# Designing a minibinder for a DUF2383 domain-containing protein

The target is a DUF2383 domain-containing protein from Pirellulaceae.

Target sequence: MSLETKTKLTAETLSIVQELVKINVDSRDTFLELADVTGNASVAIMFRELAGERNRNVAELESLMNFNREKPDESASVAATYHRILIGLRSALGAGTATMLNEAESAEQKIQDKYEEVLKREPGSAVSDILHRQYGAVRAAHERVRAIRDAHRRAS

Starting binder sequence: SLYERRKYAKMNPDQKKEFDFLRGARALAKYLRDNSTSKKKIAHLDRQYRFITKNMNKVMEAV

The predicted pose of the binder on its target:
């Protein structure tokens, strides 16, 4: 416990890193689907930018696992798979940009909650600095999505 | 298919619920695709169909 480093992470810290890999993959893939189906060009660009942010989080977290000789699991959760299928089908049934912004805000709440949960569970890990930085970016992205959603609602 | 029926029979209740959802979603994607005149919508629904099929195969392979 006392000698944890980024290349000698505890089992508990590696478990947290793996959990964050999965939710960042889910978030990335959700944003890619949202971007693909959203008709408003500026909103779709925002979704692609946020997908890129999540993909960079994945790369950073996987690097930590690789330094510790662990193979990352990027498999999608069952819930995330269902969510992406439903986003695509709702779009095909006529759901517009407002619906997609609502889905984005809900997804951002979930990943923000996950970061908060893991940081409470392991507050002093050797990767705490990385996780706090990623959490800050996730919070900023959530606020951006919320602001765009609210602006879109006022213009409607 | 006979393969799908054999795999389904071996699924536990949670696997059956997952497979049933995916099968229904795929049927809806196919219906919407077959009744769409928009090339963009057809292409999107084709991607959805393939994605759902891939996940159905994963469920069957886990059995």
């Amino acid at each position: 416990m006392s000698l944890e480093t980024k290349t000698k992470l505890t089992a508990e810290t590696l478990s947290i890193v793996q959990e964050l890999v999965k939710i960042n993959v889910d978030s990335r893939d959700t944003f890619l689907e949202l971007a693909d189906v959203t008709g408003n060009a500026s909103v779709a660009i925002m979704f692609r930018e946020l997908a890129g942010e999540r993909n960079r989080n994945v790369a950073e977290l996987e690097s930590l696992m690789n330094f510790n000789r662990e193979k990352p699991d990027e498999s999608a959760s069952v819930a995330a798979t269902y969510h992406r299928i439903l986003i695509g089908l709702r779009s095909a049934l006529g759901a517009g940009t407002a619906t997609m912004l609502n889905e984005a805000e809900s997804a951002e709440q979930k990943i923000q909650d996950k970061y908060e949960e893991v940081l409470k569970r392991e507050p002093g890990s050797a990767v705490s600095d990385i996780l706090h930085r990623q959490y800050g970016a996730v919070r900023a992205a959530h606020e951006r999505v919320r602001a765009i959603r609210d602006a879109h609602r006022r213009a409607s | 298919s006979l393969y799908e029926r054999r795999k389904y029979a071996k699924m536990n209740p949670d696997q059956k619920k997952e497979f049933d959802f995916l099968r229904g979603a795929r049927a809806l994607a196919k219906y919407l695709r077959d009744n769409s005149t928009s090339k963009k919508k057809i292409a999107h629904l084709d991607r959805q169909y393939r994605f759902i099929t891939k996940n159905m195969n994963k469920v069957m392979e886990a059995v």

All structures and binding outcomes in this document are computational predictions rather than measurements.

## The binder face along target residues V78 to L89

The predicted effect of I52F on binding is negative. In the starting design, I52 lies on binder helix 3 and packs against target I85. With phenylalanine there, the complex cannot be modelled with confidence. A rigid ring may be too bulky for the space that isoleucine fills, and the starting design remains the current lead.

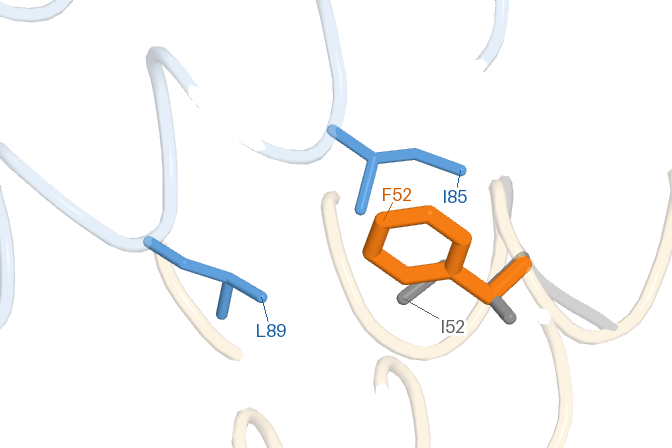
I52F laid onto the earlier design's pose near target I85 and L89, with the old side chain gray, the new one orange and target residues blue. The close-ups each come from a single predicted structure, whose polar contacts are dashed; the text goes by what most predictions agree on, which may be fewer bonds.

Status of A25Y: predicted affinity is diminished versus the current lead. A25, on binder helix 2, only grazes target I85 and L89. That might suggest a gap to fill, but the tyrosine mutant has no reliable pose. Any gap is probably too small for a large ring, so alanine stays.

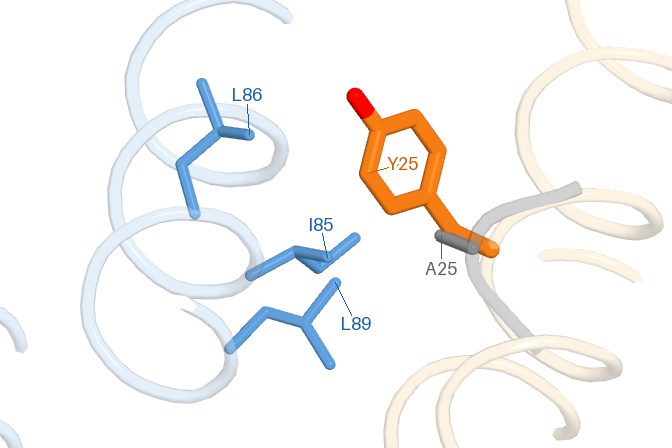
A25Y with target I85, L86 and L89.

The E18F mutant is expected to be far better able to bind the target. E18, on binder helix 2, rests against target Y82. Phenylalanine keeps that contact and also reaches target V78 and T81. This largely nonpolar patch plausibly suits an aromatic ring better than a carboxylate, which is costly to shield from water. The mutant becomes the current lead.

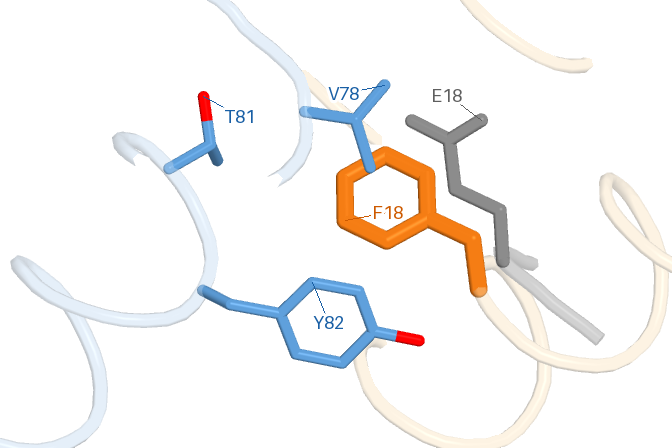
E18F with target V78, T81 and Y82.

With Q48L on the binder, predicted affinity increases relative to the current lead. Q48, on helix 3, hydrogen-bonds to target E33. Leucine gives up that bond and packs against target I85, G88 and L89. Because glycine has no side chain, G88 leaves a hollow on the target helix, and fitting leucine into it seems to be worth more than the lost bond. Q48L is carried forward alongside E18F.

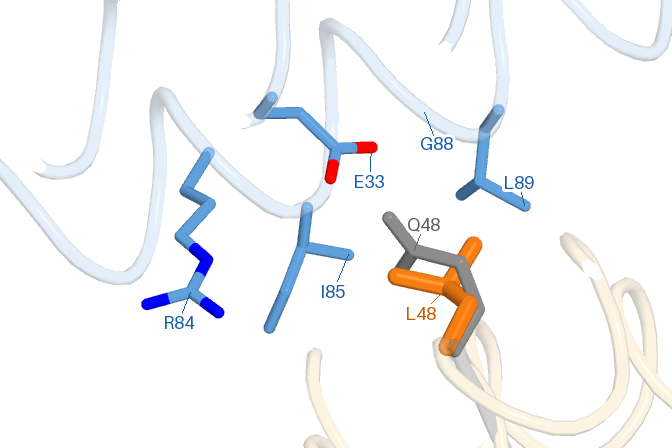
Q48L with target E33, R84, I85, G88 and L89.

## Polar and nonpolar positions on binder helices 2 and 3

The computed effect of K40Q on binding is neutral. Neither lysine nor glutamine at this position on binder helix 3 makes a lasting contact with the target. The positive charge therefore appears to contribute little, and the current lead keeps K40.

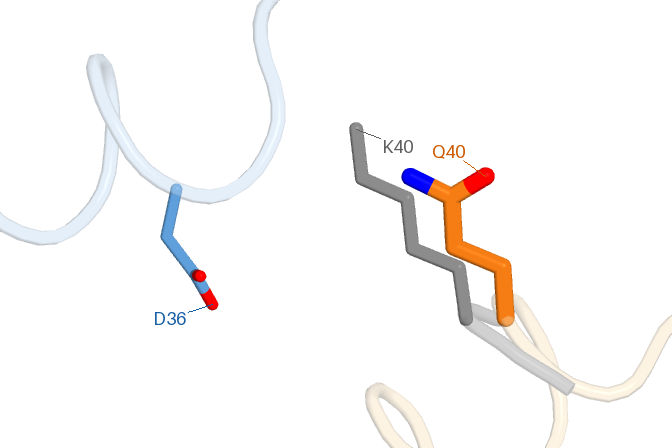
K40Q with target D36.

Status of F51Q: modelled affinity falls below that of the current lead. F51, on binder helix 3, lies against target T81, R84 and I85, whereas glutamine finds no stable partner. Lost packing is a tempting explanation, although a single mutant cannot establish that the ring itself is needed. The edit is dropped.

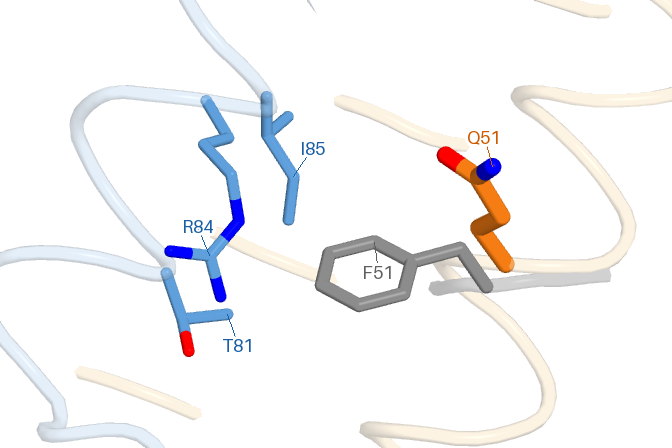
F51Q with target T81, R84 and I85.

L32V is predicted to leave the binder less able to bind the target. L32, on binder helix 2, packs against target L93, while the shorter valine only brushes target A92 and L93. Both side chains are hydrophobic, so the difference probably lies in reach, perhaps compounded by valine's lower preference for helices. Leucine is kept.

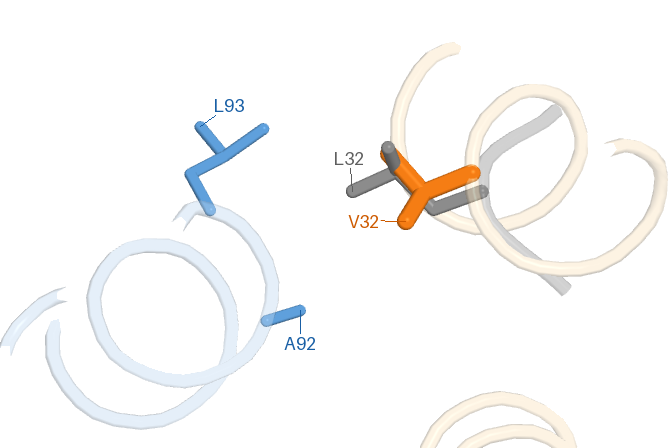
L32V with target A92 and L93.

With R47K on the binder, predicted affinity roughly matches the current lead. R47, on helix 3, forms a salt bridge with target D36, and lysine forms it too. Either long, positively charged side chain seems able to serve this acidic partner. With no clear gain, R47 stays.

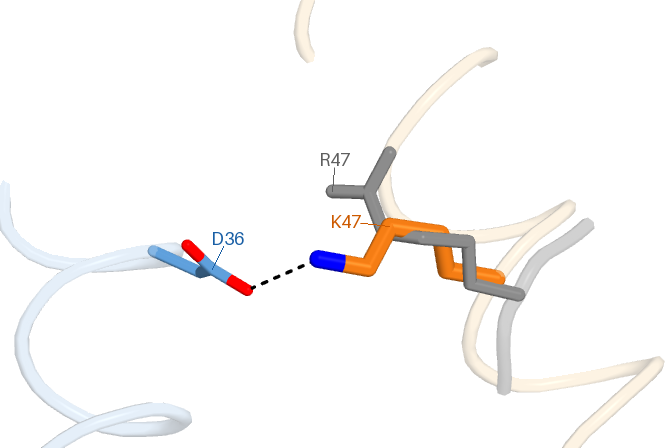
R47K with target D36.

The predicted effect of K41I on binding is strongly negative. K41, on binder helix 3, packs against target A92 and donates a hydrogen bond to its backbone. Isoleucine has no side-chain donor and makes no persistent contact. Lysine's flexible chain and terminal amine may together secure this end of the interface, so the current lead retains it.

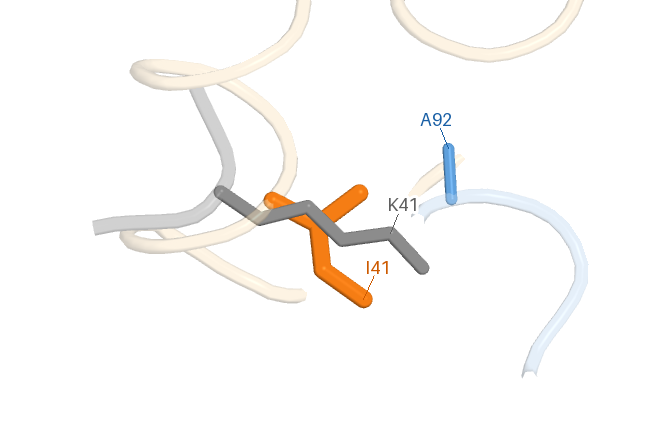
K41I with target A92.

Status of K17R: affinity is expected to stay about level with the current lead. K17, on binder helix 2, has only a glancing contact with target Y82, and arginine has no consistent contact at all. The edit preserves the charge and loses very little, which fits the neutral outcome. It is not adopted.

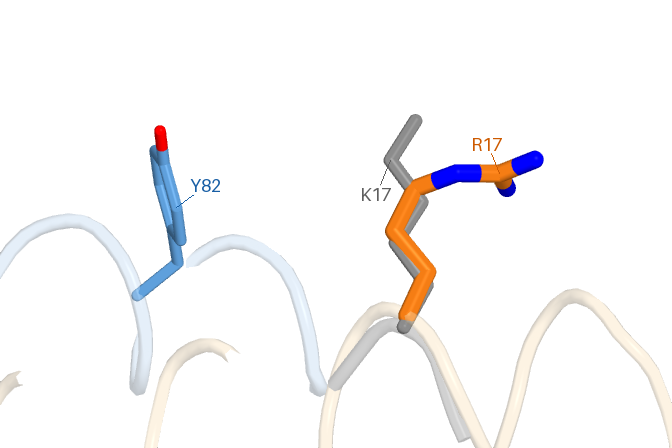
K17R with target Y82.

## Binder positions facing target I85

The L48R mutant is predicted to be far less able to bind the target. Binder L48 sits against target I85, G88 and L89, and replacing it with arginine leaves no dependable model of the complex. Target E33, the earlier glutamine's partner, might seem to invite a positive charge. More likely, the edit forces a long, charged group into a tight nonpolar site. L48 stays.

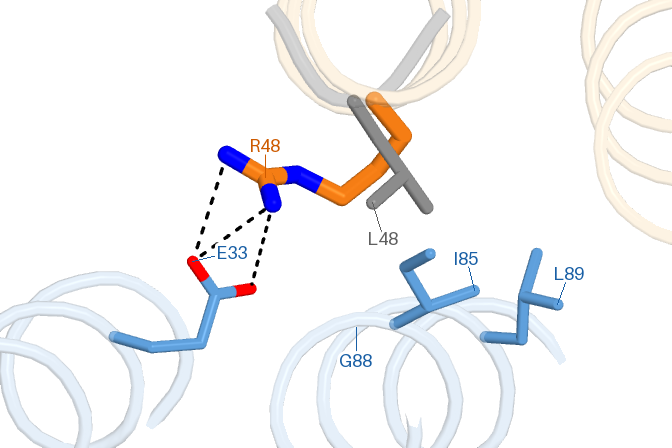
L48R with target E33, I85, G88 and L89.

With I52P on the binder, computed affinity decreases relative to the current lead. Proline still packs against target I85, as isoleucine does, but other contacts disappear: binder L45 loses target A92, and binder L48 loses target I85. Proline lacks the backbone NH used in helical hydrogen bonding, so it may distort helix 3 and displace those residues. The edit is set aside.

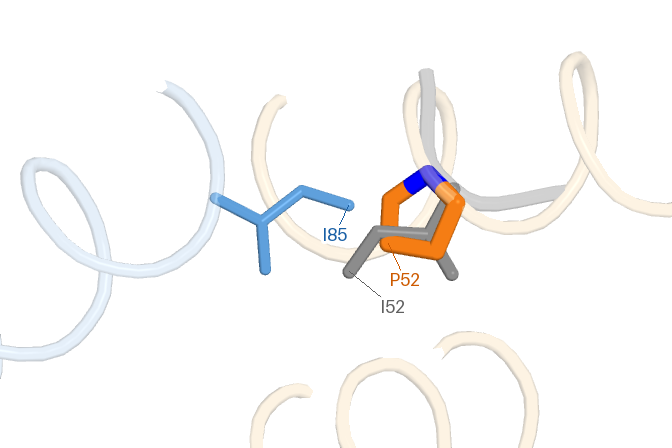
I52P with target I85.

The modelled effect of L48F on binding is strongly negative. Phenylalanine meets the same target residues as leucine, namely I85, G88 and L89. Elsewhere, binder L32 gains packing on target A92, but binder L45 loses it, and the salt bridge from binder R47 to target D36 breaks. The larger ring may wedge helix 3 out of position, showing how an edit can keep its own contacts while costing others. Leucine remains.

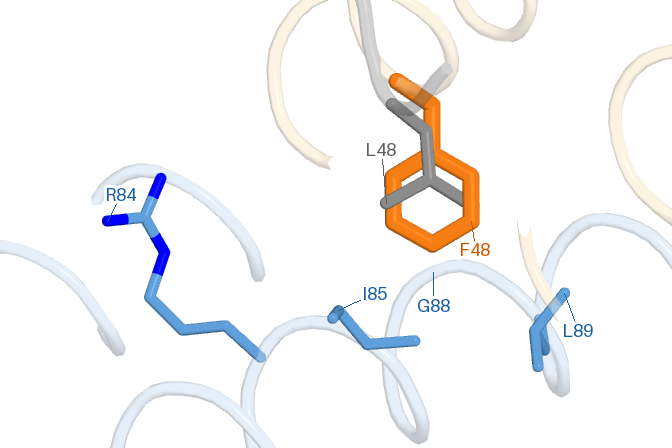
L48F with target R84, I85, G88 and L89.

Status of F51N: predicted affinity is about the same as that of the current lead. Asparagine gives up the packing of binder F51 on target T81, R84 and I85 and makes no steady contact in return. Glutamine loses the same packing yet fares worse, a difference the contacts do not explain. The ring appears dispensable, but the edit brings no gain and F51 stays.

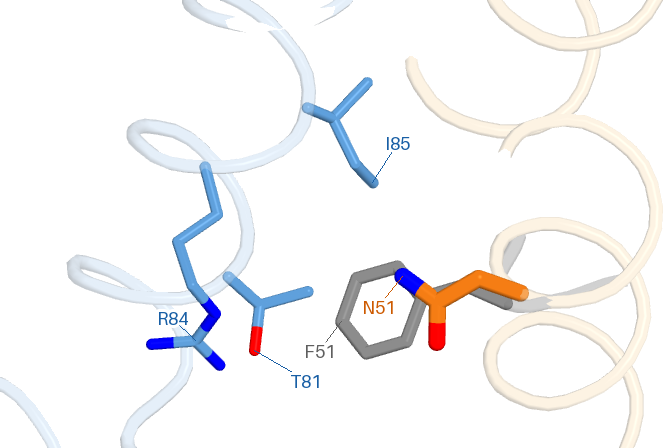
F51N with target T81, R84 and I85.

I52Y is expected to leave the binder much less able to bind the target. The packing of binder I52 on target I85 gives way to a complex with no trustworthy pose, just as with phenylalanine. Both results suggest too little room for an aromatic ring, and burying tyrosine's hydroxyl may add a further cost. The current lead keeps isoleucine.

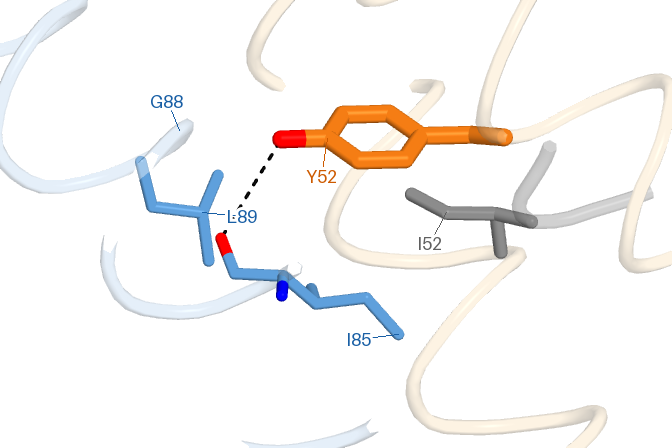
I52Y with target I85, G88 and L89.

## Along binder helix 3

With K41Y on the binder, predicted affinity drops far below the current lead. Lysine's packing on target A92 and its hydrogen bond to that backbone are replaced by a faint touch on target S91. Tyrosine can donate a hydrogen bond, but its stiff ring presumably cannot place the donor where lysine does. As with isoleucine, the loss of A92 accompanies a large setback, and K41 is kept.

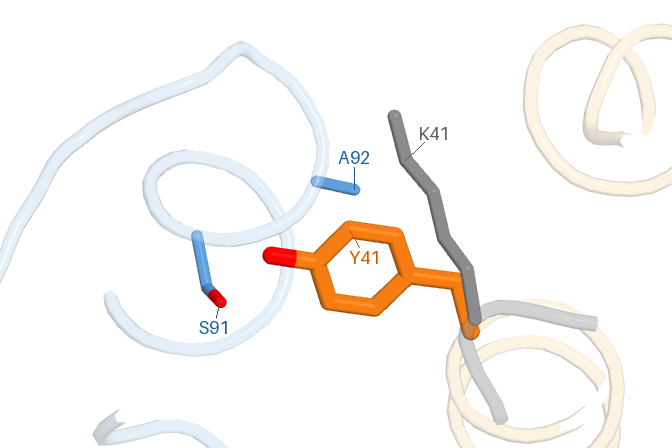
K41Y with target S91 and A92.

The predicted effect of F51M on binding is positive. Binder F51 packs against target T81, R84 and I85, whereas methionine packs only against I85. Its flexible, nonpolar chain may settle there more comfortably than the ring. Still, the contacts alone do not account for how methionine, phenylalanine, asparagine and glutamine compare at this position. F51M joins E18F and Q48L in the current lead.

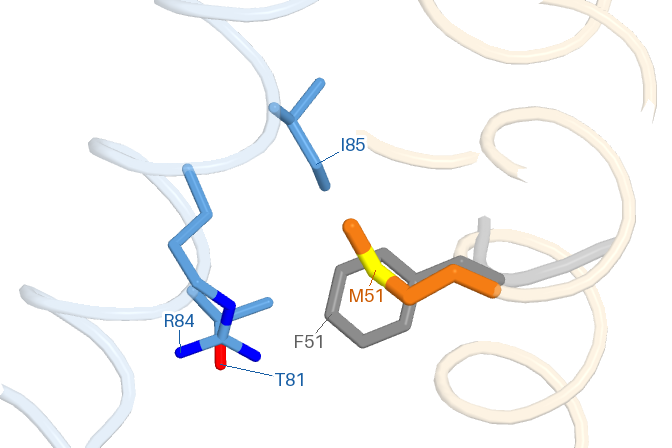
F51M with target T81, R84 and I85.

Status of H44Y: computed affinity is essentially unchanged from the current lead. In that design, binder H44 hydrogen-bonds to target E33 and packs against target V37 and G88. Tyrosine preserves all of this and adds packing on E33, while binder R47 gains a salt bridge to E33. Either polar ring seems to suit the site, and the added contacts bring no clear advantage. H44 stays.

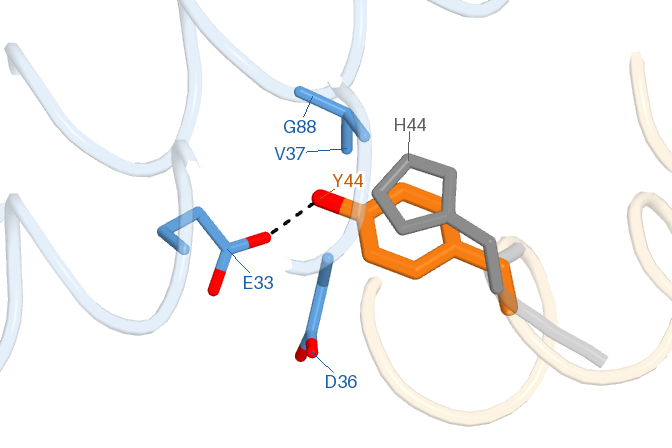
H44Y with target E33, D36, V37 and G88.

The R47N mutant is predicted to be less able to bind the target. Short, uncharged asparagine loses the salt bridge to target D36 and makes no other lasting contact. Binder H44 also shifts, gaining a hydrogen bond to the backbone of target G88 but losing its packing there and its bond to target E33. Since lysine is tolerated, a positive charge with enough reach is probably what matters. R47 is retained.

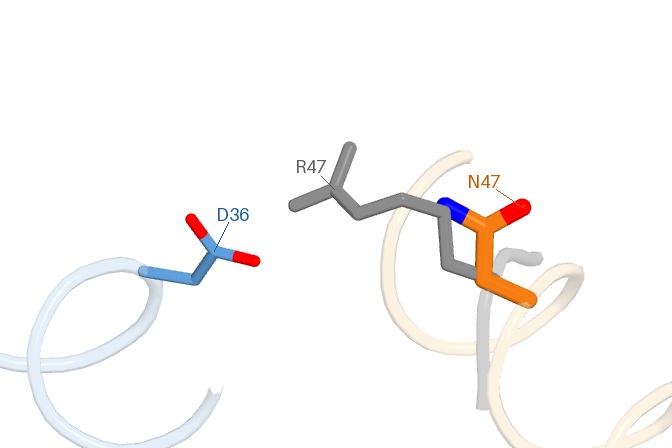
R47N with target D36.

## The interface as a whole

The best design overall combines E18F, Q48L and F51M. It is predicted to bind far better than the starting design, and its interface is modelled with confidence.

Final binder sequence: SLYERRKYAKMNPDQKKFFDFLRGARALAKYLRDNSTSKKKIAHLDRLYRMITKNMNKVMEAV

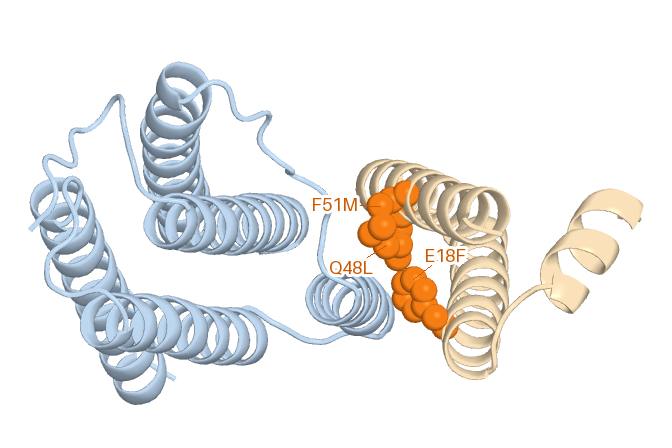
The final complex, with the target pale blue, the binder pale orange and the side chains that differ from the start shown as orange spheres.

The predictions favor a binder that covers the target's helical surface from V78 to L93 with nonpolar side chains of the appropriate size. On binder helix 2, an aromatic ring at 18 spans target V78, T81 and Y82, and leucine at 32 reaches target L93. On helix 3, leucine at 48 fits against target I85, G88 and L89, while methionine at 51 and isoleucine at 52 meet I85. Binder F21 packs on target Y82, I85 and L86, binder L28 on target L89, and binder L45 on target A92, although these positions are untested.

Beside this surface, the predictions favor arginine or lysine at binder position 47 for target D36, and histidine or tyrosine at 44 for target E33 and V37. They also favor lysine at 41, where both replacements fare far worse, even though its contact with target A92 is not among the steady ones in the final model. Binder positions 17 and 40 appear indifferent to the edits tried.

The predictions disfavor aromatic rings at binder positions 25, 48 and 52, arginine at 48, proline at 52, glutamine at 51, and shortening to valine at 32 or asparagine at 47. In these models, the target rewards side chains that fit without displacing their neighbors, and added bulk or extra contacts alone do not ensure a gain.